# Nanobody substitutions against hemerythrin

The target is hemerythrin from *Magelona berkeleyi*.

Target sequence: MPSYKCPEPYVWDCSFRTFYQQIDEDHKGLFLATFTVAAFPFSKSALKNLNAVMIQHFVNEENIMKRAEYVGFPEHKKIHDEFLAKLAGFSCPVGQGDIDFAKQWLVDHVKNIDFKYKRQL

Starting nanobody, numbered sequentially along the chain: QVQLVQSGGGLVQAGGSLRLSCAASVRSFILYFVGWYRQAPGKQRELVADITLGGNSDYADSGKGRFTISRDNAKNTVYLQMNRLKPEDTAVYYCHAAPTGDSPRLAWGQGTQVTVSS

Backbone model:
Amino acid sequence: MPSYKCPEPYVWDCSFRTFYQQIDEDHKGLFLATFTVAAFPFSKSALKNLNAVMIQHFVNEENIMKRAEYVGFPEHKKIHDEFLAKLAGFSCPVGQGDIDFAKQWLVDHVKNIDFKYKRQL
Amino acid sequence: QVQLVQSGGGLVQAGGSLRLSCAASVRSFILYFVGWYRQAPGKQRELVADITLGGNSDYADSGKGRFTISRDNAKNTVYLQMNRLKPEDTAVYYCHAAPTGDSPRLAWGQGTQVTVSS
Repeated sequence: MPSYKCPEPYVWDCSFRTFYQQIDEDHKGLFLATFTVAAFPFSKSALKNLNAVMIQHFVNEENIMKRAEYVGFPEHKKIHDEFLAKLAGFSCPVGQGDIDFAKQWLVDHVKNIDFKYKRQL
Repeated sequence: QVQLVQSGGGLVQAGGSLRLSCAASVRSFILYFVGWYRQAPGKQRELVADITLGGNSDYADSGKGRFTISRDNAKNTVYLQMNRLKPEDTAVYYCHAAPTGDSPRLAWGQGTQVTVSS
């Protein structure tokens, strides 16, 4: 799977659009939460917030996939569950390696994995 | 450049209370994440408390149990309530914030002196 350039500043832009309103709004919030952890790596509340918004987004997105009977749903959910396990292992101060990983994962996940469901939900 | 406007602070006797506030100078800067920091003379700046838009908050050990961070979203303002103040709490207090929206721009407050006399 290709690796995409992270935006600088780290913010959602139109290149990430899935054209599903709820998903696109959720993604904007994920970029903001990830940026906030990067900017405030000592903040437990910022890290808790990133975990919380990621969990809620995955629930929202998975429900949309299930309702549409998206054939890729089982594999997509597995990818989500693996990332949540990794994210749950982060601790403050969040190291630069973990920050870089989370930033790159989100960008690549949207463009490589989420884009597969375009026009199918 | 967006500025955070701080108010509160001043001179208080040990055991007293103060409430600091932090608000954005422009209404388009909606406070998403706010951290309160303090710096005493000759010491490094340290985090005191922080809060997210959703209300998740955390406190440094030095103020835990005495300090409360809160937010009033209608006023786009964050408060630090400091109770049972000690001379060791004497410092310049700063707020630092990230906004909501598509273009994150971190901002600092101007600083507020808190002096706790014994």

All structures and binding changes here are computed predictions, not measurements.

## p.Ser103Thr and p.Arg105Gln

In the binder's CDR3, Ser103 grazes target Val11, and Arg105 has no lasting contact. What is the expected binding outcome of substituting both?

Probably improved binding, so this variant becomes the incumbent, the design that the next step builds on and is compared with. Thr103 still only grazes Val11 and Gln105 stays free, though binder Asp58 gains a backbone hydrogen bond to target Ser45. The local contacts do not explain the gain, and neither substitution can claim it alone.

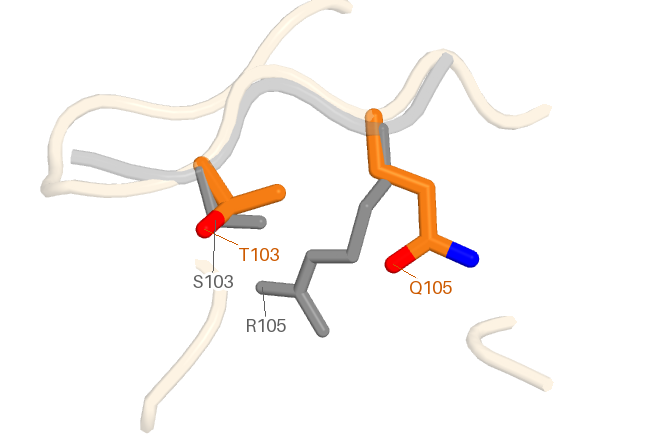
Close-up of p.Ser103Thr and p.Arg105Gln, with old side chains gray and new ones orange; target residues, blue in these close-ups, are too distant to appear here. Only one of the repeated predictions is pictured each time, with dashes for its possible hydrogen bonds; the description keeps to bonds found in a majority of the models.

## p.Thr100Ala

Thr100, in CDR3, brushes target Leu32. Does alanine here make the binder less effective?

Yes, it is predicted to be far less effective, and the incumbent stays. The variant cannot be placed reliably on the target. So light a contact hardly explains this; threonine's branched, hydroxyl-bearing side chain may help shape the loop.

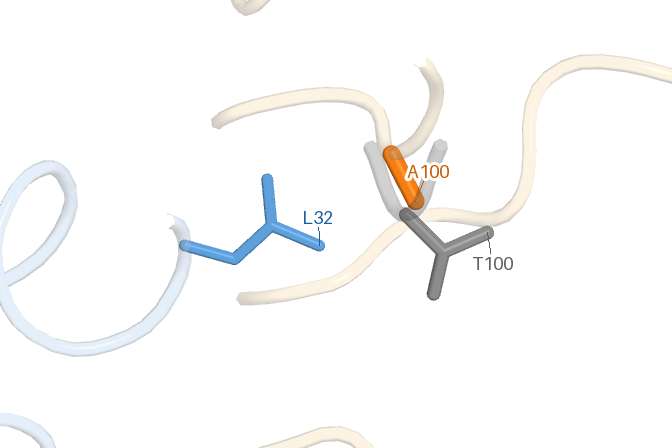
Close-up of p.Thr100Ala with target Leu32.

## p.Tyr32Phe and p.Gly101Ala

The binder's CDR1 Tyr32 rests against target Leu32 and Thr36 and hydrogen-bonds to target Asn49. Gly101, in CDR3, skims the same leucine. Is this variant likely to gain or lose affinity?

It is likely to lose a great deal and is set aside. No dependable binding arrangement emerges. Phenylalanine lacks tyrosine's hydrogen-bonding hydroxyl, and alanine restricts backbone angles open to glycine, so either could be responsible.

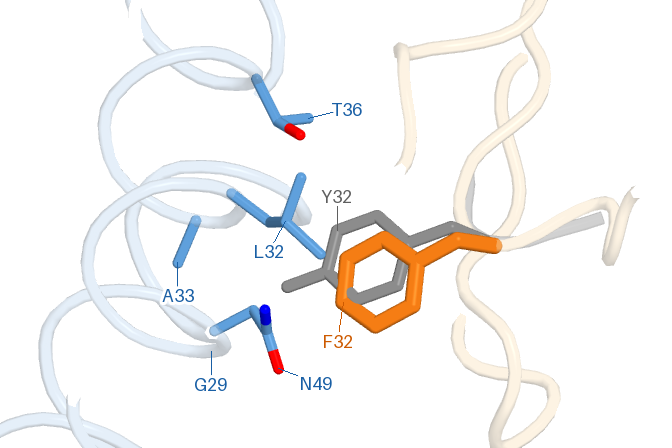
Close-up of p.Tyr32Phe with target Gly29, Leu32, Ala33, Thr36 and Asn49.

## p.Thr52Ile

Thr52, in CDR2, lies against target Ser45 and Asn49. What is the predicted binding consequence of isoleucine?

Improvement. The substitution joins the incumbent. Ile52 keeps the Asn49 contact but not the one with Ser45, and binder Ala98 now meets target Phe40. Isoleucine retains threonine's branching while adding nonpolar bulk, which may fit better against this target helix.

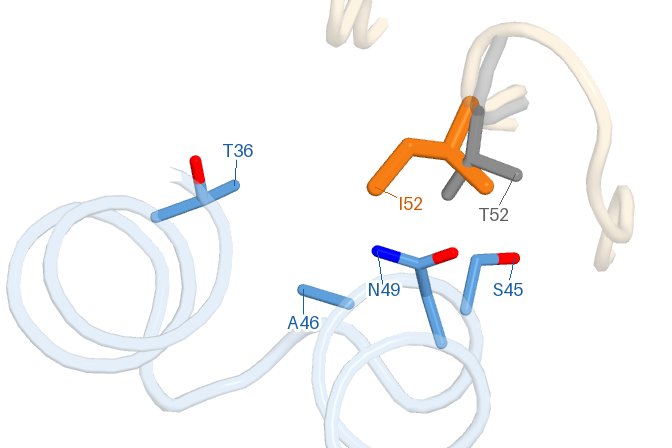
Close-up of p.Thr52Ile with target Thr36, Ser45, Ala46 and Asn49.

## p.Ala98Val

Ala98, in CDR3, touches target Phe40. Is valine predicted to strengthen or weaken binding?

It is predicted to strengthen it and is carried forward. Val98 reaches target Phe35 as well as Phe40, and binder Pro104 picks up target Leu32. The extra methyl groups probably fill space beside the aromatic rings, outweighing the loss of binder Asp58's backbone hydrogen bond and binder Leu106's contact with Phe35.

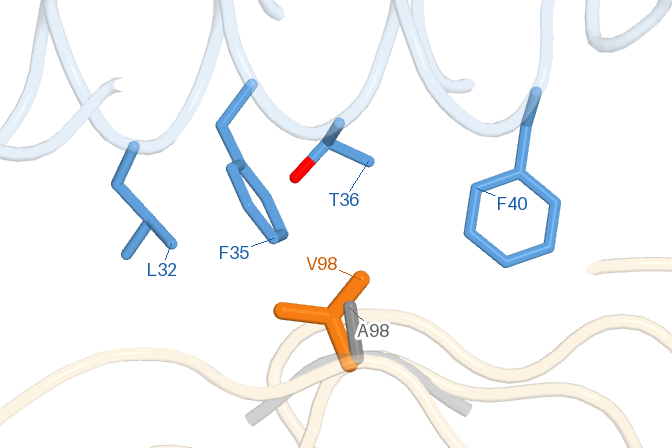
Close-up of p.Ala98Val with target Leu32, Phe35, Thr36 and Phe40.

## p.Phe33Ile and p.Ile52Thr

Phe33, in CDR1, nestles among target Thr36, Phe40, Ser43 and Ala46, while Ile52 meets target Asn49. Is this pair a gain or a loss for binding?

Seemingly a loss, by prediction, so the incumbent holds. Ile33 misses Ser43, and Thr52 trades Asn49 for target Ser45. Binder Tyr32 adds target Ala33, and binder Asp58 regains its backbone bond to Ser45. Undoing the favorable substitution at 52 probably contributes, and losing the ring may too.

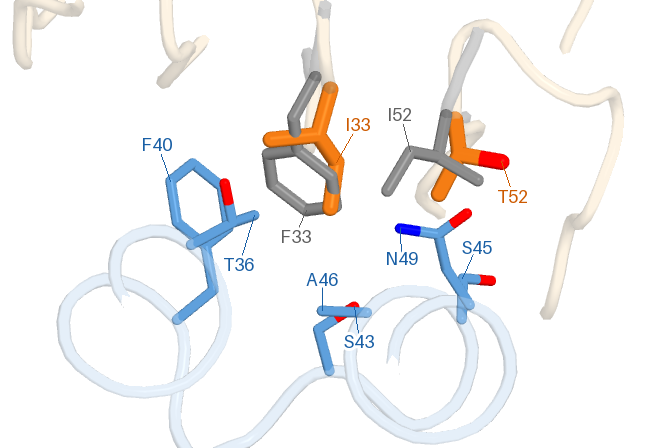
Close-up of p.Phe33Ile and p.Ile52Thr with target Thr36, Phe40, Ser43, Ser45, Ala46 and Asn49.

## p.Ile52Ser and p.His96Trp

Ile52 leans on target Asn49, and CDR3's His96 on target Phe40. What binding outcome is expected from this step?

Probably much diminished binding, and the pair is dropped. Ser52 has no consistent partner, Trp96 still meets Phe40, and binder Phe33 adds target Ser45. Serine may be too small and polar, or tryptophan too bulky; the step cannot separate the two.

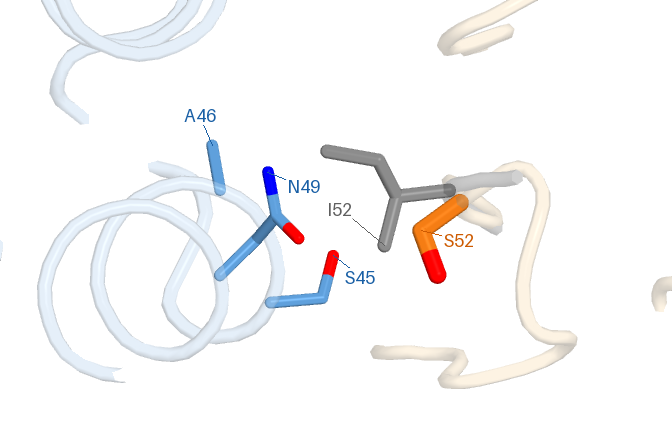
Close-up of p.Ile52Ser with target Ser45, Ala46 and Asn49.

## p.Tyr32His and p.Phe33Ser

These neighboring CDR1 rings together span the target from Leu32 to Asn49. Does replacing them make the binder less effective?

Yes, far less in the prediction, and the incumbent remains. His32 loses hold of the target, and Ser33 retains only target Phe40, although binder Ile52 adds target Ser45 and Ala46. The smaller, more polar side chains probably leave much of the surface uncovered.

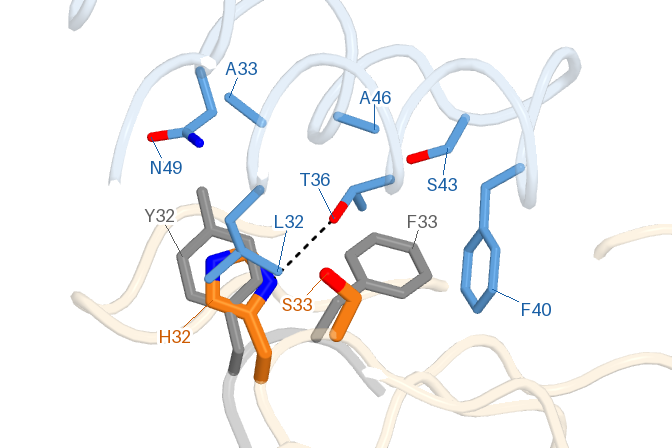
Close-up of p.Tyr32His and p.Phe33Ser with target Leu32, Ala33, Thr36, Phe40, Ser43, Ala46 and Asn49.

## p.Phe33Met

Phe33 bridges target Thr36 and Phe40 on one side and Ser43 and Ala46 on the other. Is methionine likely to gain or lose affinity?

It is likely to lose affinity and is not kept. Met33 holds only Thr36 and Phe40, while the binder's framework Leu47 picks up target Phe42 and Ser43. A flexible nonpolar chain apparently fills this site less well than a broad, flat ring.

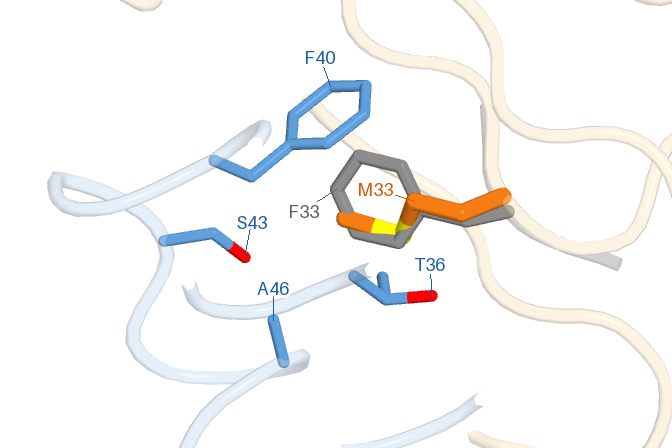
Close-up of p.Phe33Met with target Thr36, Phe40, Ser43 and Ala46.

## p.Ser28Thr and p.Leu106Ser

Ser28, in CDR1, has no regular partner, whereas CDR3's Leu106 sits against target Ala39 and Phe40. What is the predicted consequence for binding?

Decline, and a steep one, leaving the incumbent in place. The variant's position on the target is uncertain. Putting a small polar group against a nonpolar patch makes Ser106 the likelier cause, though Thr28 cannot be cleared.

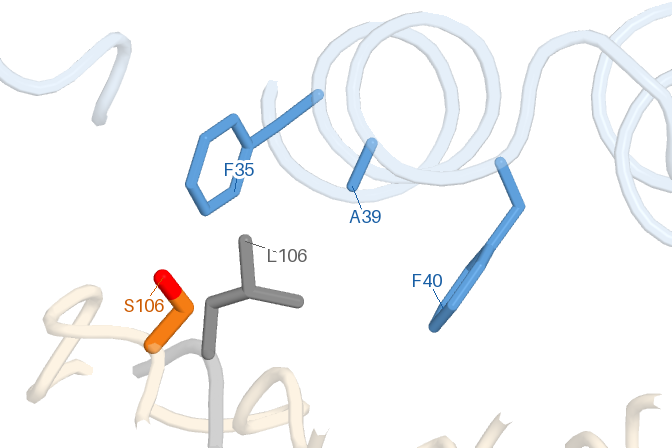
Close-up of p.Leu106Ser with target Phe35, Ala39 and Phe40.

## p.Gln105Arg and p.Leu106Ala

In the incumbent's CDR3, Gln105 just reaches target Phe35, and Leu106 covers target Ala39 and Phe40. Is this pair predicted to strengthen or weaken binding?

It is predicted to weaken it greatly and is discarded. Neither new residue keeps a contact, and binder Pro104 loses target Leu32. Alanine is nonpolar but probably too short to replace leucine; restoring the original arginine may also cost something.

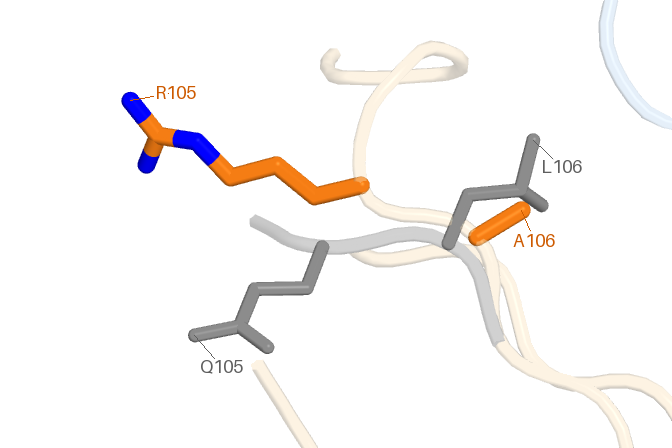
Close-up of p.Gln105Arg and p.Leu106Ala, with the old binder laid onto the new pose and no target residue near enough to draw.

## p.Tyr32Met and p.Thr100Tyr

Binder Tyr32 and Thr100 both now press against target Leu32, and the tyrosine also engages target Thr36 and Asn49. Would you call this step a gain or a loss?

Seemingly a large loss in modelled binding, so the incumbent stands. Met32 and Tyr100 both touch that leucine, but the Thr36 contact and Asn49 hydrogen bond disappear. Those losses plausibly matter, though Tyr100's bulk could also disturb CDR3.

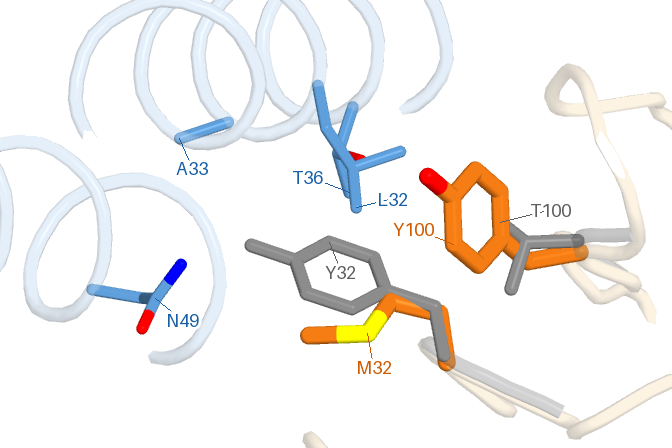
Close-up of p.Tyr32Met and p.Thr100Tyr with target Leu32, Ala33, Thr36 and Asn49.

## p.Phe33Leu

Binder Phe33 contacts target Thr36, Phe40, Ser43 and Ala46. What is the expected binding outcome with leucine?

Probably diminished binding, and phenylalanine stays. Like methionine, Leu33 keeps Thr36 and Phe40 but misses Ser43 and Ala46, although binder Leu106 regains target Phe35. The ring's shape and reach seem to matter beyond its nonpolar character.

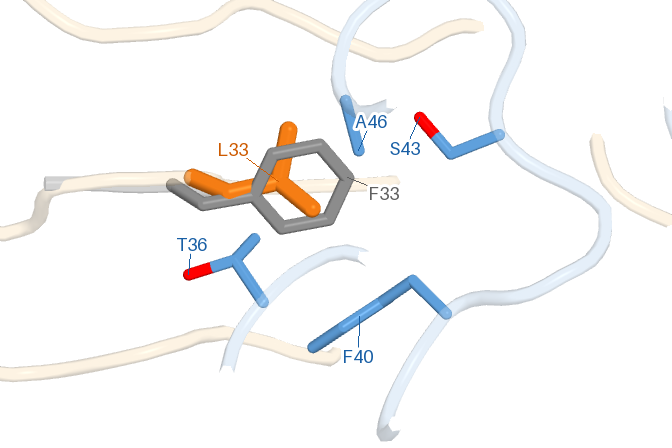
Close-up of p.Phe33Leu with target Thr36, Phe40, Ser43 and Ala46.

## p.Thr103Leu

Thr103, in CDR3, now rests against Val11 in a target loop. Does leucine make the binder less effective?

No, it is predicted to be about equally effective, and the incumbent is retained. Leu103 only brushes Val11. This position probably lies at the rim of the interface, where extra nonpolar bulk buries little.

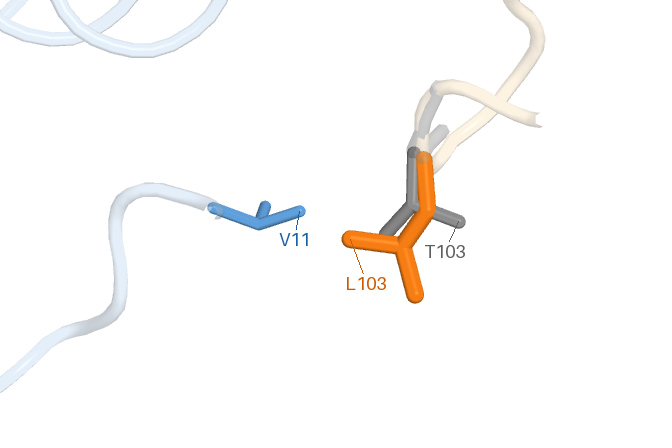
Close-up of p.Thr103Leu with target Val11.

## p.Asp50Tyr and p.Leu106Val

Asp50, in CDR2, hydrogen-bonds to target Ser43 and Ser45, and Leu106 lies on target Ala39 and Phe40. Is affinity likely to rise or fall?

It is likely to fall sharply, and neither substitution is kept. The variant finds no convincing placement. A bulky tyrosine probably cannot reproduce the carboxylate's bonds to the serine pair, and valine has less reach than leucine; either or both may be at fault.

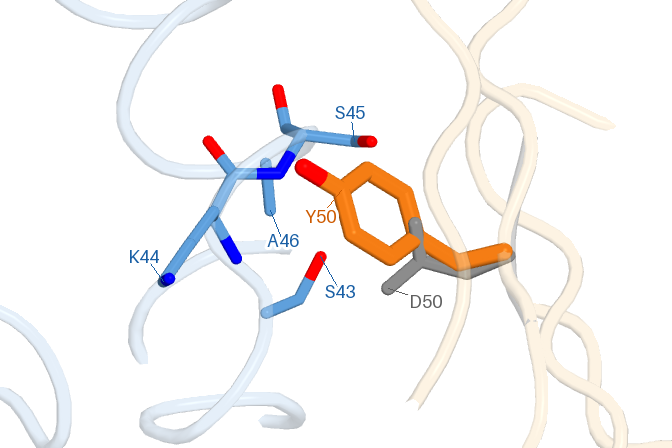
Close-up of p.Asp50Tyr with target Ser43, Lys44, Ser45 and Ala46, the variant laid onto the earlier design's pose.

## p.Phe33Leu and p.Ala97Phe

Phe33 fills its site between target Thr36 and Ala46, while CDR3's Ala97 grazes target Phe40. What verdict describes the predicted effect on binding?

Decline. It is a large one, and the incumbent continues. Leu33 again keeps only Thr36 and Phe40, and Phe97 finds no partner. Binder Tyr32, Ile52 and Leu106 add target Ala33, Ser45 and Phe35 respectively, while binder Pro104 loses target Leu32. Since p.Phe33Leu alone costs less, Phe97 probably adds harm, perhaps by crowding the base of CDR3.

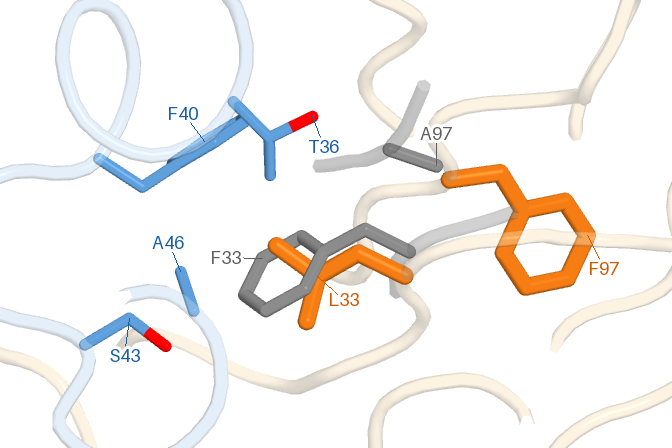
Close-up of p.Phe33Leu and p.Ala97Phe with target Thr36, Phe40, Ser43 and Ala46.

## p.Tyr32Ser and p.Phe33Arg

Binder Tyr32 supplies the hydrogen bond to target Asn49, and Phe33 adjoins target Phe40. Is this variant predicted to strengthen or weaken binding?

It is predicted to weaken it severely and goes no further. No trustworthy complex results. Serine is probably too short to stand in for tyrosine, and arginine brings charge to a largely nonpolar site.

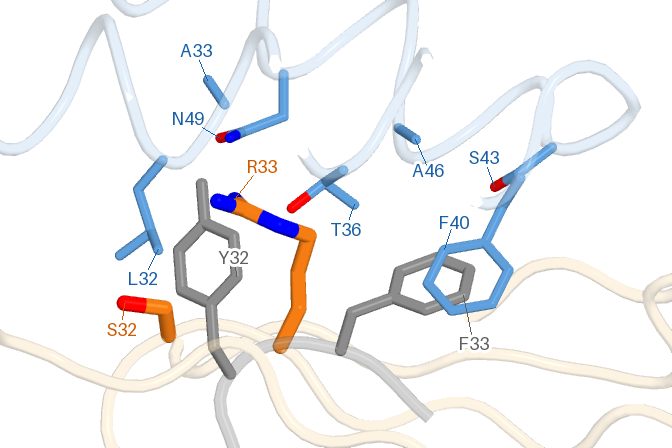
Close-up of p.Tyr32Ser and p.Phe33Arg with target Leu32, Ala33, Thr36, Phe40, Ser43, Ala46 and Asn49.

## p.Ser57Thr

Ser57, in CDR2, lightly touches target Ser45. Would you expect a gain or a loss from threonine?

Seemingly neither: predicted binding is a wash, and the incumbent is unchanged. Thr57 makes the same glancing contact, so its added methyl group probably finds little to do.

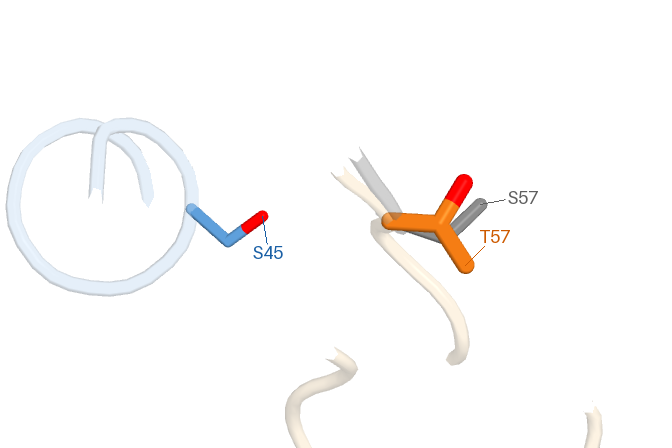
Close-up of p.Ser57Thr with target Ser45.

## The resulting design

The best design carries p.Thr52Ile, p.Ala98Val, p.Ser103Thr and p.Arg105Gln. It is predicted to bind far better than the starting nanobody, with a confidently modelled interface.

Final sequence: QVQLVQSGGGLVQAGGSLRLSCAASVRSFILYFVGWYRQAPGKQRELVADIILGGNSDYADSGKGRFTISRDNAKNTVYLQMNRLKPEDTAVYYCHAVPTGDTPQLAWGQGTQVTVSS

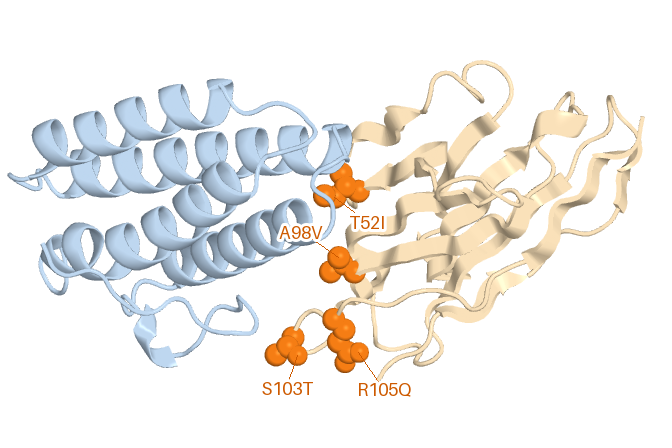
The whole final complex, with the target pale blue, the binder pale orange and side chains that differ from the start as orange spheres.

## What this target wants from a binder

The predictions favor nonpolar coverage around target Phe35 and Phe40. Binder Val98 reaches both and does better than alanine, while Tyr37, His96 and Leu106 also meet Phe40. Binder Pro104 spans target Val11, Leu32 and Phe35. Every variant that shortens Leu106 fares much worse, though each carries a second substitution.

In CDR1, they favor phenylalanine at 33, where leucine and methionine each fall short, and tyrosine at 32, which combines packing with a hydrogen bond to target Asn49. In CDR2, they favor branched, nonpolar Ile52 beside Asn49 and retain Asp50 for the target's Ser43 and Ser45, with Asp58 against target Lys44. The case for binder Tyr32 and Asp50 rests on contacts and paired substitutions only.

The predictions argue against removing the CDR1 rings, trimming Thr100 to alanine and, less directly, adding large aromatics at binder positions 50, 96 or 97. Binder positions 57 and 103 tolerate the modest changes tried but offer no further predicted gain.